Side-chain swaps in a minibinder against a nuclear transport factor 2 family protein

The target was a nuclear transport factor 2 family protein from Nocardiaceae.

Target sequence: MTPPEDAVEQRLARLEQRMRLLEDHNEIMRLLYTYGPAVDSGLADVVSELWTEDGVYDVDTGRMDGRTAIAAMVRSDGHQGFIHRGCGHVMSPARITVDGDTAIAVCHTQLILRDSEGSGYRVSRVTANRWELTRTAGGWRVITRTSRILDGHEAGRGILASGLSEAAQ

Starting binder sequence: LSEEDRRALERFLRRRARELGPPDEEALMGWAYRFARFRLAERRRRQGDDSSEDEENRFYDEVFSHAERFSEEAFGN

Predicted structure:
């Protein structure tokens, strides 16, 4: 028979676990919300520091291994061209699943570009994104981000579906 | 854009396309950005000019607009 004092401590422990899970979810959301503003502002170090030191950004057109490569993408002429033309990397809310010290998130990203003439904007591409994250001493960081264009082919749909599994929650 | 700037931009874009193939959108924006940046730097060196931010923004806008029109006509993009 468990004394009342032990039952209170067990409830407090469960509440603390729930609070930690909510805090982890919120921290990951804040991390993901940072990418769009940082990449569109050309803040290369802010962008690259979202990843672990050896983290990977794996895109249809290329793979970036490590923070140096990711920061170089932000500094590249192509990305700077998007910035100077006017662009938005607009991310959807993410479906986040935390499992202890690791997490999976899936979301959409739209690349919106300003028209070269007039005052309009257009959606240049829509991508499926899967984020694999880990807890570090400095907070949550991205291990791998996989991005695939949603062009009607299976690869993009597979990316989105991969974050919706009950086992992954 | 001056006629001189348009001709220079078109020559630059044709050279890049010969070397690298017809550009996709990201490549074109990068080529145009590089052209605009270097052209503005040349102006500063020659004239000691302290152009306003608004004047430089208009120059970028004009370079991007012309590059896009030229690429569509020249490369079918």
């Amino acid at each position: 028979m468990t004394p009342p004092e032990d039952a209170v401590e067990q409830r407090l422990a469960r509440l603390e676990q729930r609070m930690r899970l909510l805090e982890d979810h919120n921290e990951i959301m804040r991390l993901l919300y940072t990418y769009g503003p940082a990449v569109d502002s050309g803040l290369a170090d802010v962008v690259s520091e979202l990843w672990t030191e050896d983290g990977v950004y794996d895109v249809d057109t290329g793979r970036m291994d490590g923070r140096t490569a990711i920061a170089a993408m932000v500094r590249s002429d192509g990305h700077q061209g998007f910035i100077h033309r006017g662009c938005g990397h607009v991310m959807s809310p993410a479906r986040i699943t935390v499992d202890g010290d690791t997490a999976i998130a899936v979301c959409h990203t739209q690349l919106i570009l300003r028209d070269s003439e007039g005052s309009g904007y257009r959606v240049s591409r829509v991508t499926a994104n899967r984020w694999e994250l880990t807890r570090t001493a400095g907070g949550w960081r991205v291990i791998t981000r996989t991005s695939r264009i949603l062009d009607g082919h299976e690869a993009g749909r597979g990316i989105l579906a991969s974050g919706l599994s009950e086992a992954a929650q | 854009l001056s006629e001189e700037d348009r001709r220079a931009l078109e020559r630059f874009l044709r050279r890049r396309a010969r070397e690298l193939g017809p550009p996709d959108e990201e490549a074109l924006m990068g080529w145009a950005y590089r052209f605009a940046r270097f052209r503005l730097a040349e102006r500063r060196r020659r004239q000691g000019d302290d152009s306003s931010e608004d004047e430089e923004n208009r120059f970028y806008d004009e370079v991007f607009s012309h590059a896009e029109r030229f690429s569509e006509e020249a490369f079918g993009n």

All structures and outcomes here were computed rather than measured, with each effect judged by comparing predicted interfaces.

Step 1. The swap M29Y, in the binder's second helix, gave a predicted gain over the start and became the working design. Methionine had rested against the target's helical residues G81, F82 and R85, and tyrosine kept the same neighbours. A flat ring may have covered the exposed backbone at that glycine better than a flexible chain. Nearby, binder S65 traded its packing against target S116 for a hydrogen bond to that residue's backbone.

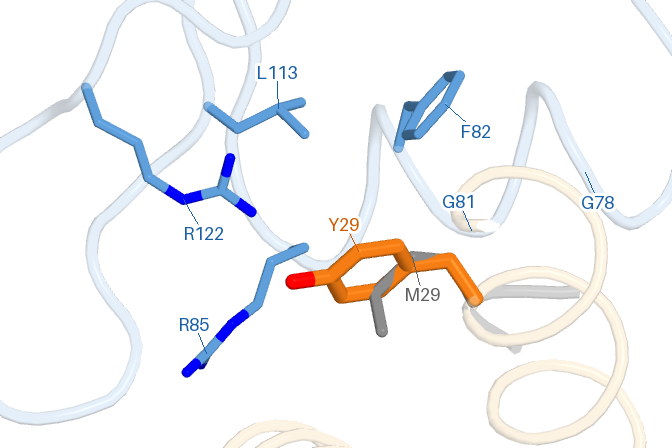
M29Y near target G81, F82 and R85, with the old side chain in gray, the new one in orange and target residues in blue. Each close-up shows one of several predicted models, with close polar atoms joined by dashes; some don't hold up in repeat predictions, and the text doesn't count them.

Step 2. E26D/Y29W produced a large predicted loss and was dropped. The shorter acid at binder position 26 left target G78, stayed on F82 and formed a salt bridge with R125. Tryptophan retained the tyrosine's partners and also reached target L113. The new contacts evidently did not compensate, though this step alone could not separate the swaps.

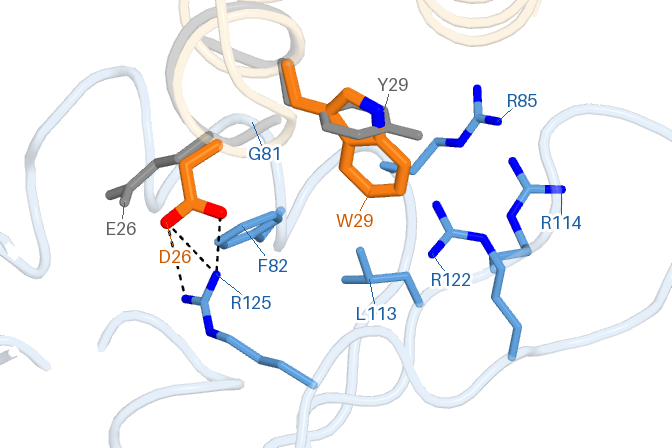
E26D/Y29W with target G81, F82, R85, L113 and R125.

Step 3. Y29F came out as a predicted loss, so tyrosine stayed. Phenylalanine lay against target G81, F82 and R85 just as tyrosine had. The hydroxyl seemed to help in this background, but the contacts did not show why.

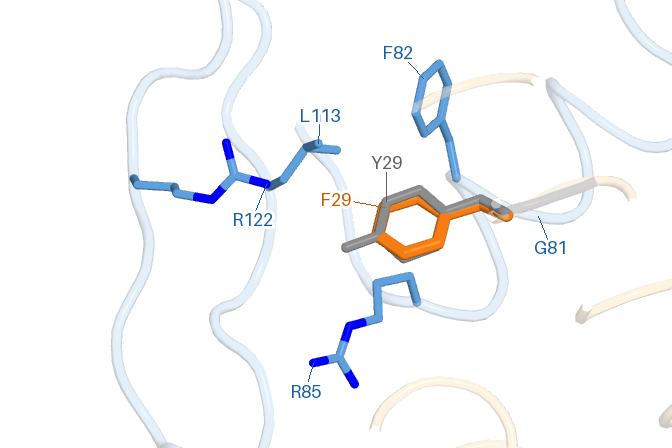
Y29F beside target G81, F82, R85 and R122.

Step 4. With E26L/F64L, the predicted loss was large, and neither swap was kept. Binder L26 touched target G78 and F82 as glutamate had, and binder Y29 picked up target L113. In the binder's third helix, L64 held on to target H84 and R85 but no longer reached G81. Uncovering that glycine was a plausible cost, although the swap at 26 may have contributed.

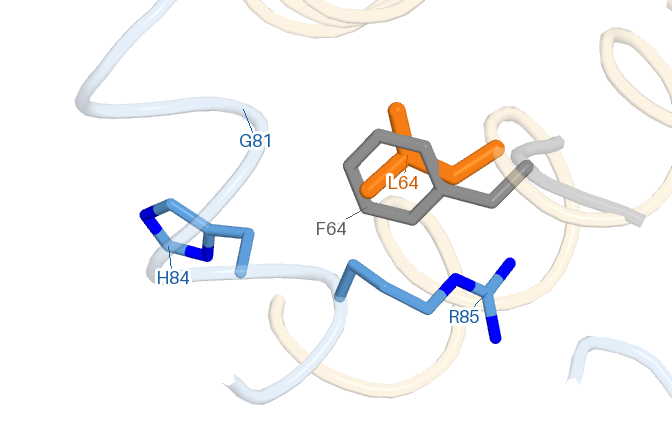
F64L with target G81, H84 and R85.

Step 5. R69K left the prediction essentially unchanged and was not adopted. In the working design, this third-helix arginine only grazed target E117, whereas lysine made a salt bridge with it. Ion pairs exposed to water often add little, which may have been the case here.

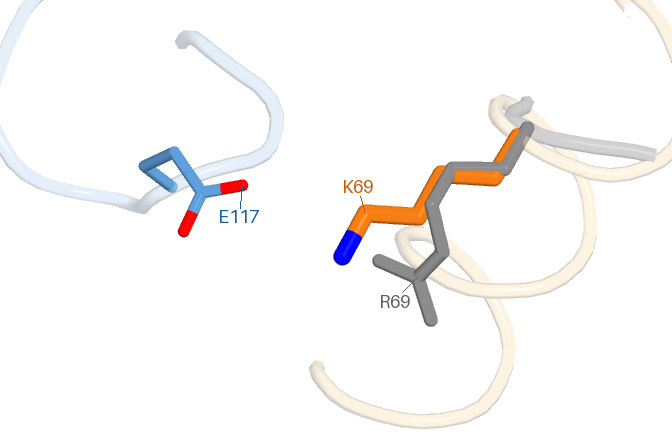
R69K opposite target E117.

Step 6. E25K/F64V led to a large predicted loss and was discarded. The variant could not be placed reliably on the target, so only the old contacts were informative. Binder E25 had leaned on target L113, paired with R122 and hydrogen-bonded to S124, all in strands, while binder F64 had covered target G81, H84 and R85. Lysine would have brought a positive charge toward an arginine, and valine probably lacked the ring's reach.

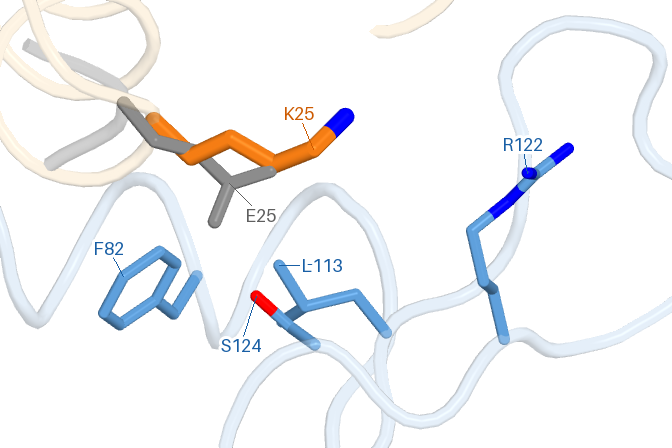
E25K among target L113, R122 and S124.

Step 7. For Y29D/Y33L, the result was a large predicted loss, and both tyrosines stayed. Binder Y29 had covered target G81, F82 and R85, while binder Y33, a helical turn along, had lain across target D77, Q80, G81 and H84. The variant's position was too uncertain to assign new contacts. Replacing both rings with smaller side chains probably removed much of the surface that fitted the target helix.

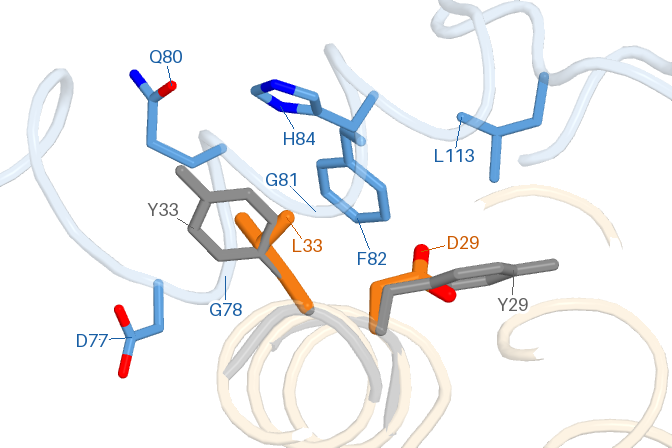
Y29D/Y33L laid onto the earlier design's pose, with target D77, Q80, G81, F82 and H84.

Step 8. Y29W on its own brought a large predicted loss and was set aside. As in step 2, the indole kept target G81, F82 and R85 and added L113, so tryptophan was enough to do harm without E26D. No missing contact explained this, but the bulkier ring may have seated less comfortably.

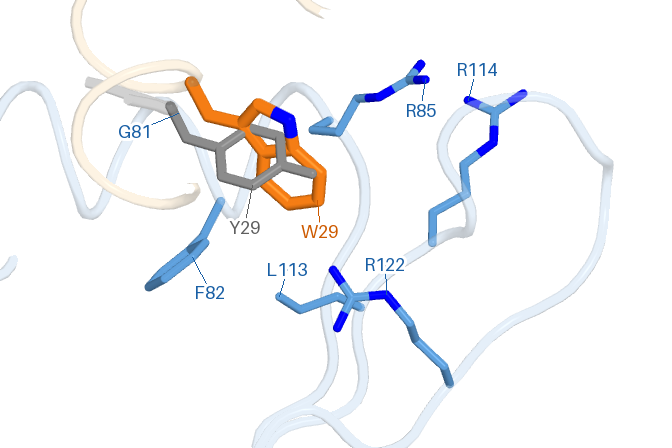
Y29W against target G81, F82, R85 and L113.

Step 9. E25Q registered a predicted loss, and the working design kept its glutamate. Glutamine preserved the contact with target L113 and the hydrogen bond to S124, but gave up the salt bridge to R122. Because the two side chains are nearly the same shape, this pointed fairly directly to the value of the negative charge.

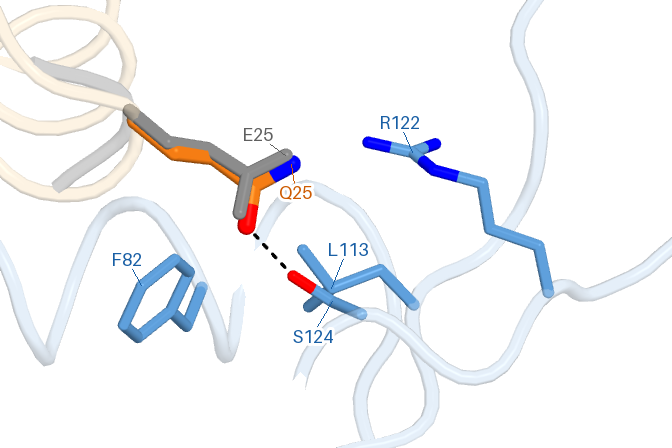
E25Q with target L113, R122 and S124.

Step 10. E26F/S65D yielded a predicted gain, and both swaps joined Y29 in the working design. Binder F26 kept target G78 and F82 and extended to H79, putting a ring on a patch that seemed to offer an acid little. Binder S65 had hydrogen-bonded to target R85 and the backbone of S116; aspartate instead formed a salt bridge with R85 and rested against S116. Binder E68, meanwhile, lost its packing against that serine. Both swaps made chemical sense, and neither could be credited alone.

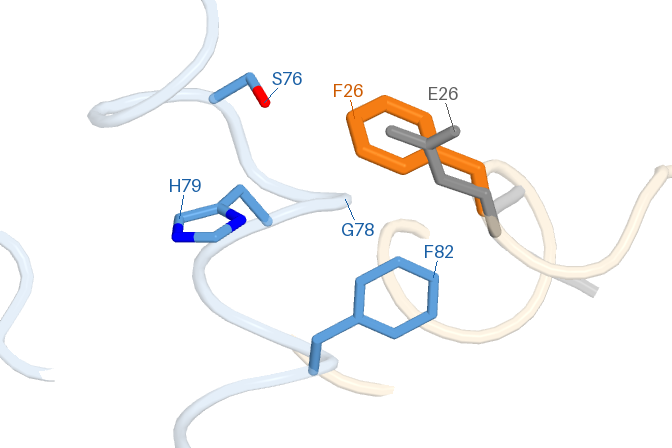
E26F beside target G78, H79 and F82.

Step 11. F26E/F64L showed a predicted loss against that working design and went no further. Restoring glutamate at binder position 26 gave up target H79. Leucine at 64 touched only target R85, leaving G81 and H84. Binder D65 gained a hydrogen bond to the backbone of target E117, apparently too little to offset the reduced packing.

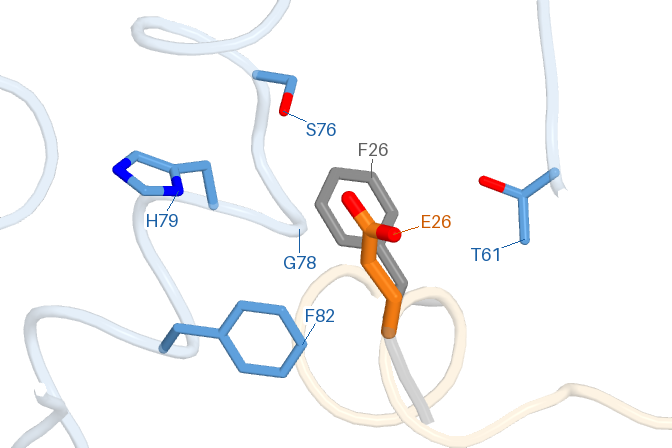
F26E near target G78, H79 and F82.

Step 12. The pair Y33Q/F64Q gave a large predicted loss and was rejected. The binder's rings had converged on target G81 and H84 from separate helices, and without them no dependable arrangement of the complex emerged. Flexible, polar glutamines were presumably poor substitutes for those broad faces, though their separate costs were unknown.

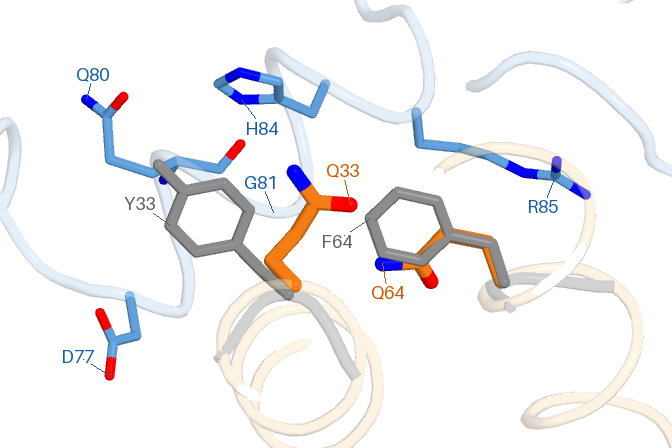
Y33Q/F64Q superimposed on the earlier design's pose, with target D77, Q80, G81, H84 and R85.

Step 13. F26N/Y60E ended in a predicted loss, leaving the working design as it was. Binder N26 retained target F82 but lost G78 and H79. In the third helix, binder Y60 had nestled against target H84, and glutamate hydrogen-bonded to it instead. Binder D61 also lost its salt bridge to target R85. Exchanging rings for smaller polar groups may have hurt at either position.

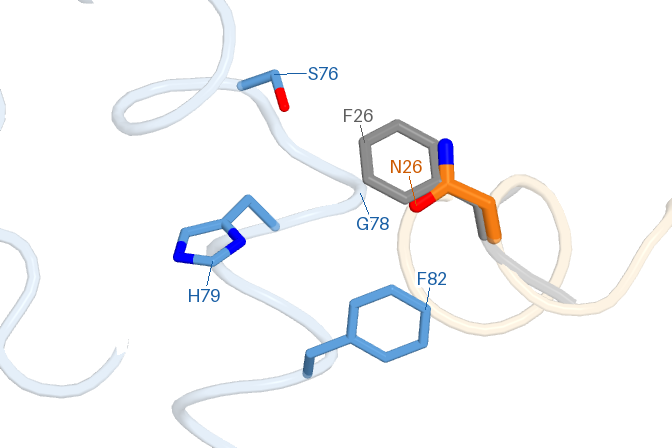
F26N with target G78, H79 and F82.

Step 14. F64W caused a large predicted loss and was not retained. Despite its size, tryptophan touched only target R85, abandoning G81 and H84. Elsewhere, binder E25 came away from target L113, and binder E68 lost its salt bridge to target R85. The larger ring probably could not occupy phenylalanine's place and disturbed the surrounding fit. Like leucine, it failed to cover the glycine.

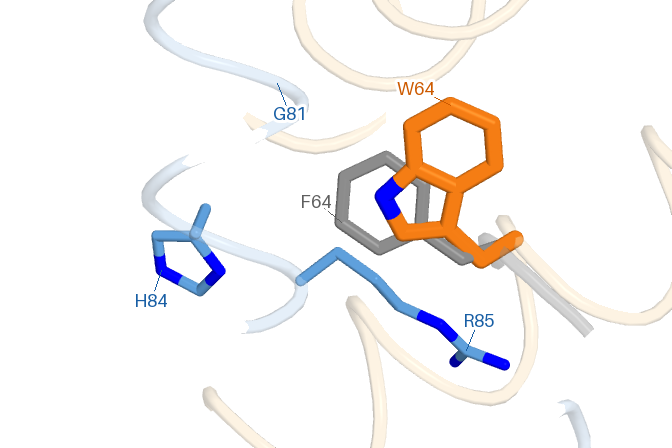
F64W alongside target G81, H84 and R85.

Step 15. G30I/Y33E resulted in a large predicted loss, and neither swap was carried forward. The modelled placement was unreliable, so the new contacts could not be read. Binder G30 had only skimmed target D77 and G78, and a branched isoleucine there might have wedged the helices apart. Glutamate at 33 removed a ring and would have set an acid near target D77. Either could have accounted for the result.

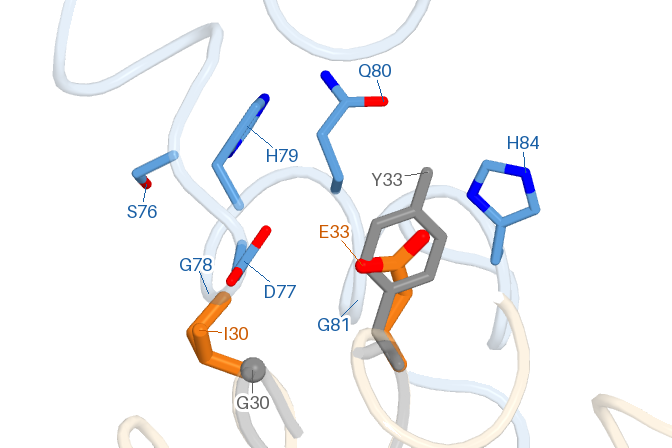
G30I/Y33E overlaid on the earlier design's pose, with target D77, G78, Q80, G81 and H84.

Step 16. Y29F/S51L delivered a predicted gain, and both swaps were kept. By now binder Y29 also touched target L113 and hydrogen-bonded to R122. Phenylalanine gave those up and kept G81, F82 and R85, while binder E68 gained a salt bridge to target R122. Binder position 51, in a loop, had no consistent target contact as either serine or leucine. Removing the hydroxyl may have freed the arginine for a charged partner. However, Y29F alone had been a predicted loss in step 3, and the contacts could not settle whether the changed background or S51L made the difference.

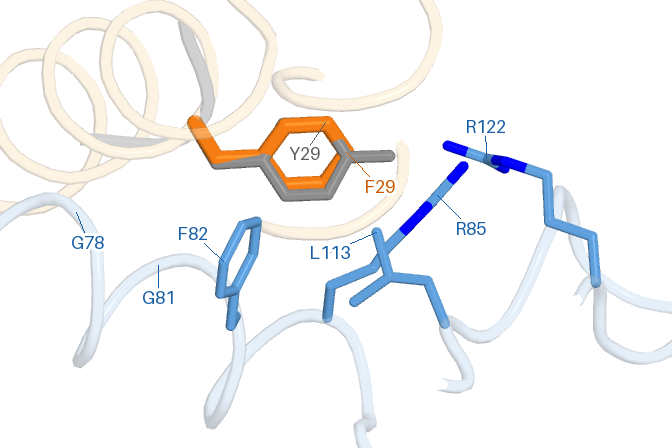
Y29F among target G81, F82, R85, L113 and R122.

The best design was the one from step 16, which carried E26F/M29F/S51L/S65D and showed a large predicted gain over the start, with a confidently modelled interface.

Final binder sequence: LSEEDRRALERFLRRRARELGPPDEFALFGWAYRFARFRLAERRRRQGDDLSEDEENRFYDEVFDHAERFSEEAFGN

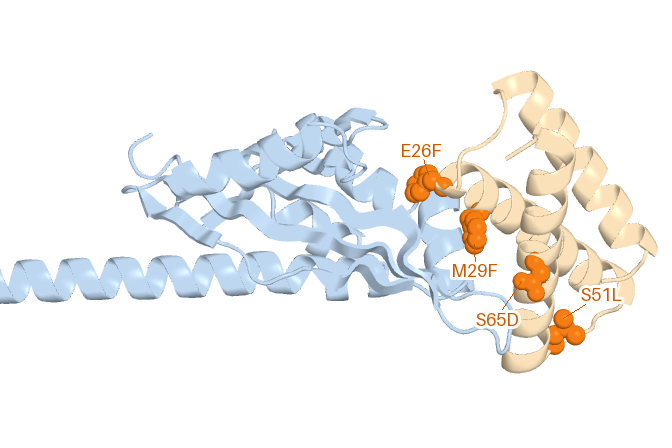
The whole final complex, with the target in pale blue, the binder in pale orange and side chains that differ from the start as orange spheres.

The predictions favored a binder that covered the target's helical stretch from D77 to R85 with aromatic rings. Binder F26 lay over target G78, H79 and F82, and binder F29 over target G81, F82 and R85. Binder Y33 and F64 met around target G81 and H84, with binder Y60 also against that histidine. Position 29 suited tyrosine or phenylalanine depending on the rest of the sequence, and no replacement for F64 appeared in an improved design. The case for rings at 26, 33 and 60 rested on paired swaps only.

Around those rings, the predictions favored acids facing the target's arginines. The clearest case was binder E25 with target R122. Binder D61, D65 and E68 all paired with target R85, with D61 also reaching target R114 and E68 reaching target R122. Binder R34 complemented target D77, though it was never varied.

The predictions argued against tryptophan at binder position 29 or 64 and against removing the charge at 25. Less directly, they disfavored smaller aliphatic or polar replacements for the rings, and possibly bulk at 30. Extra contacts were no guarantee of a predicted gain; what seemed to matter was a ring of fitting size, with complementary charge beside it.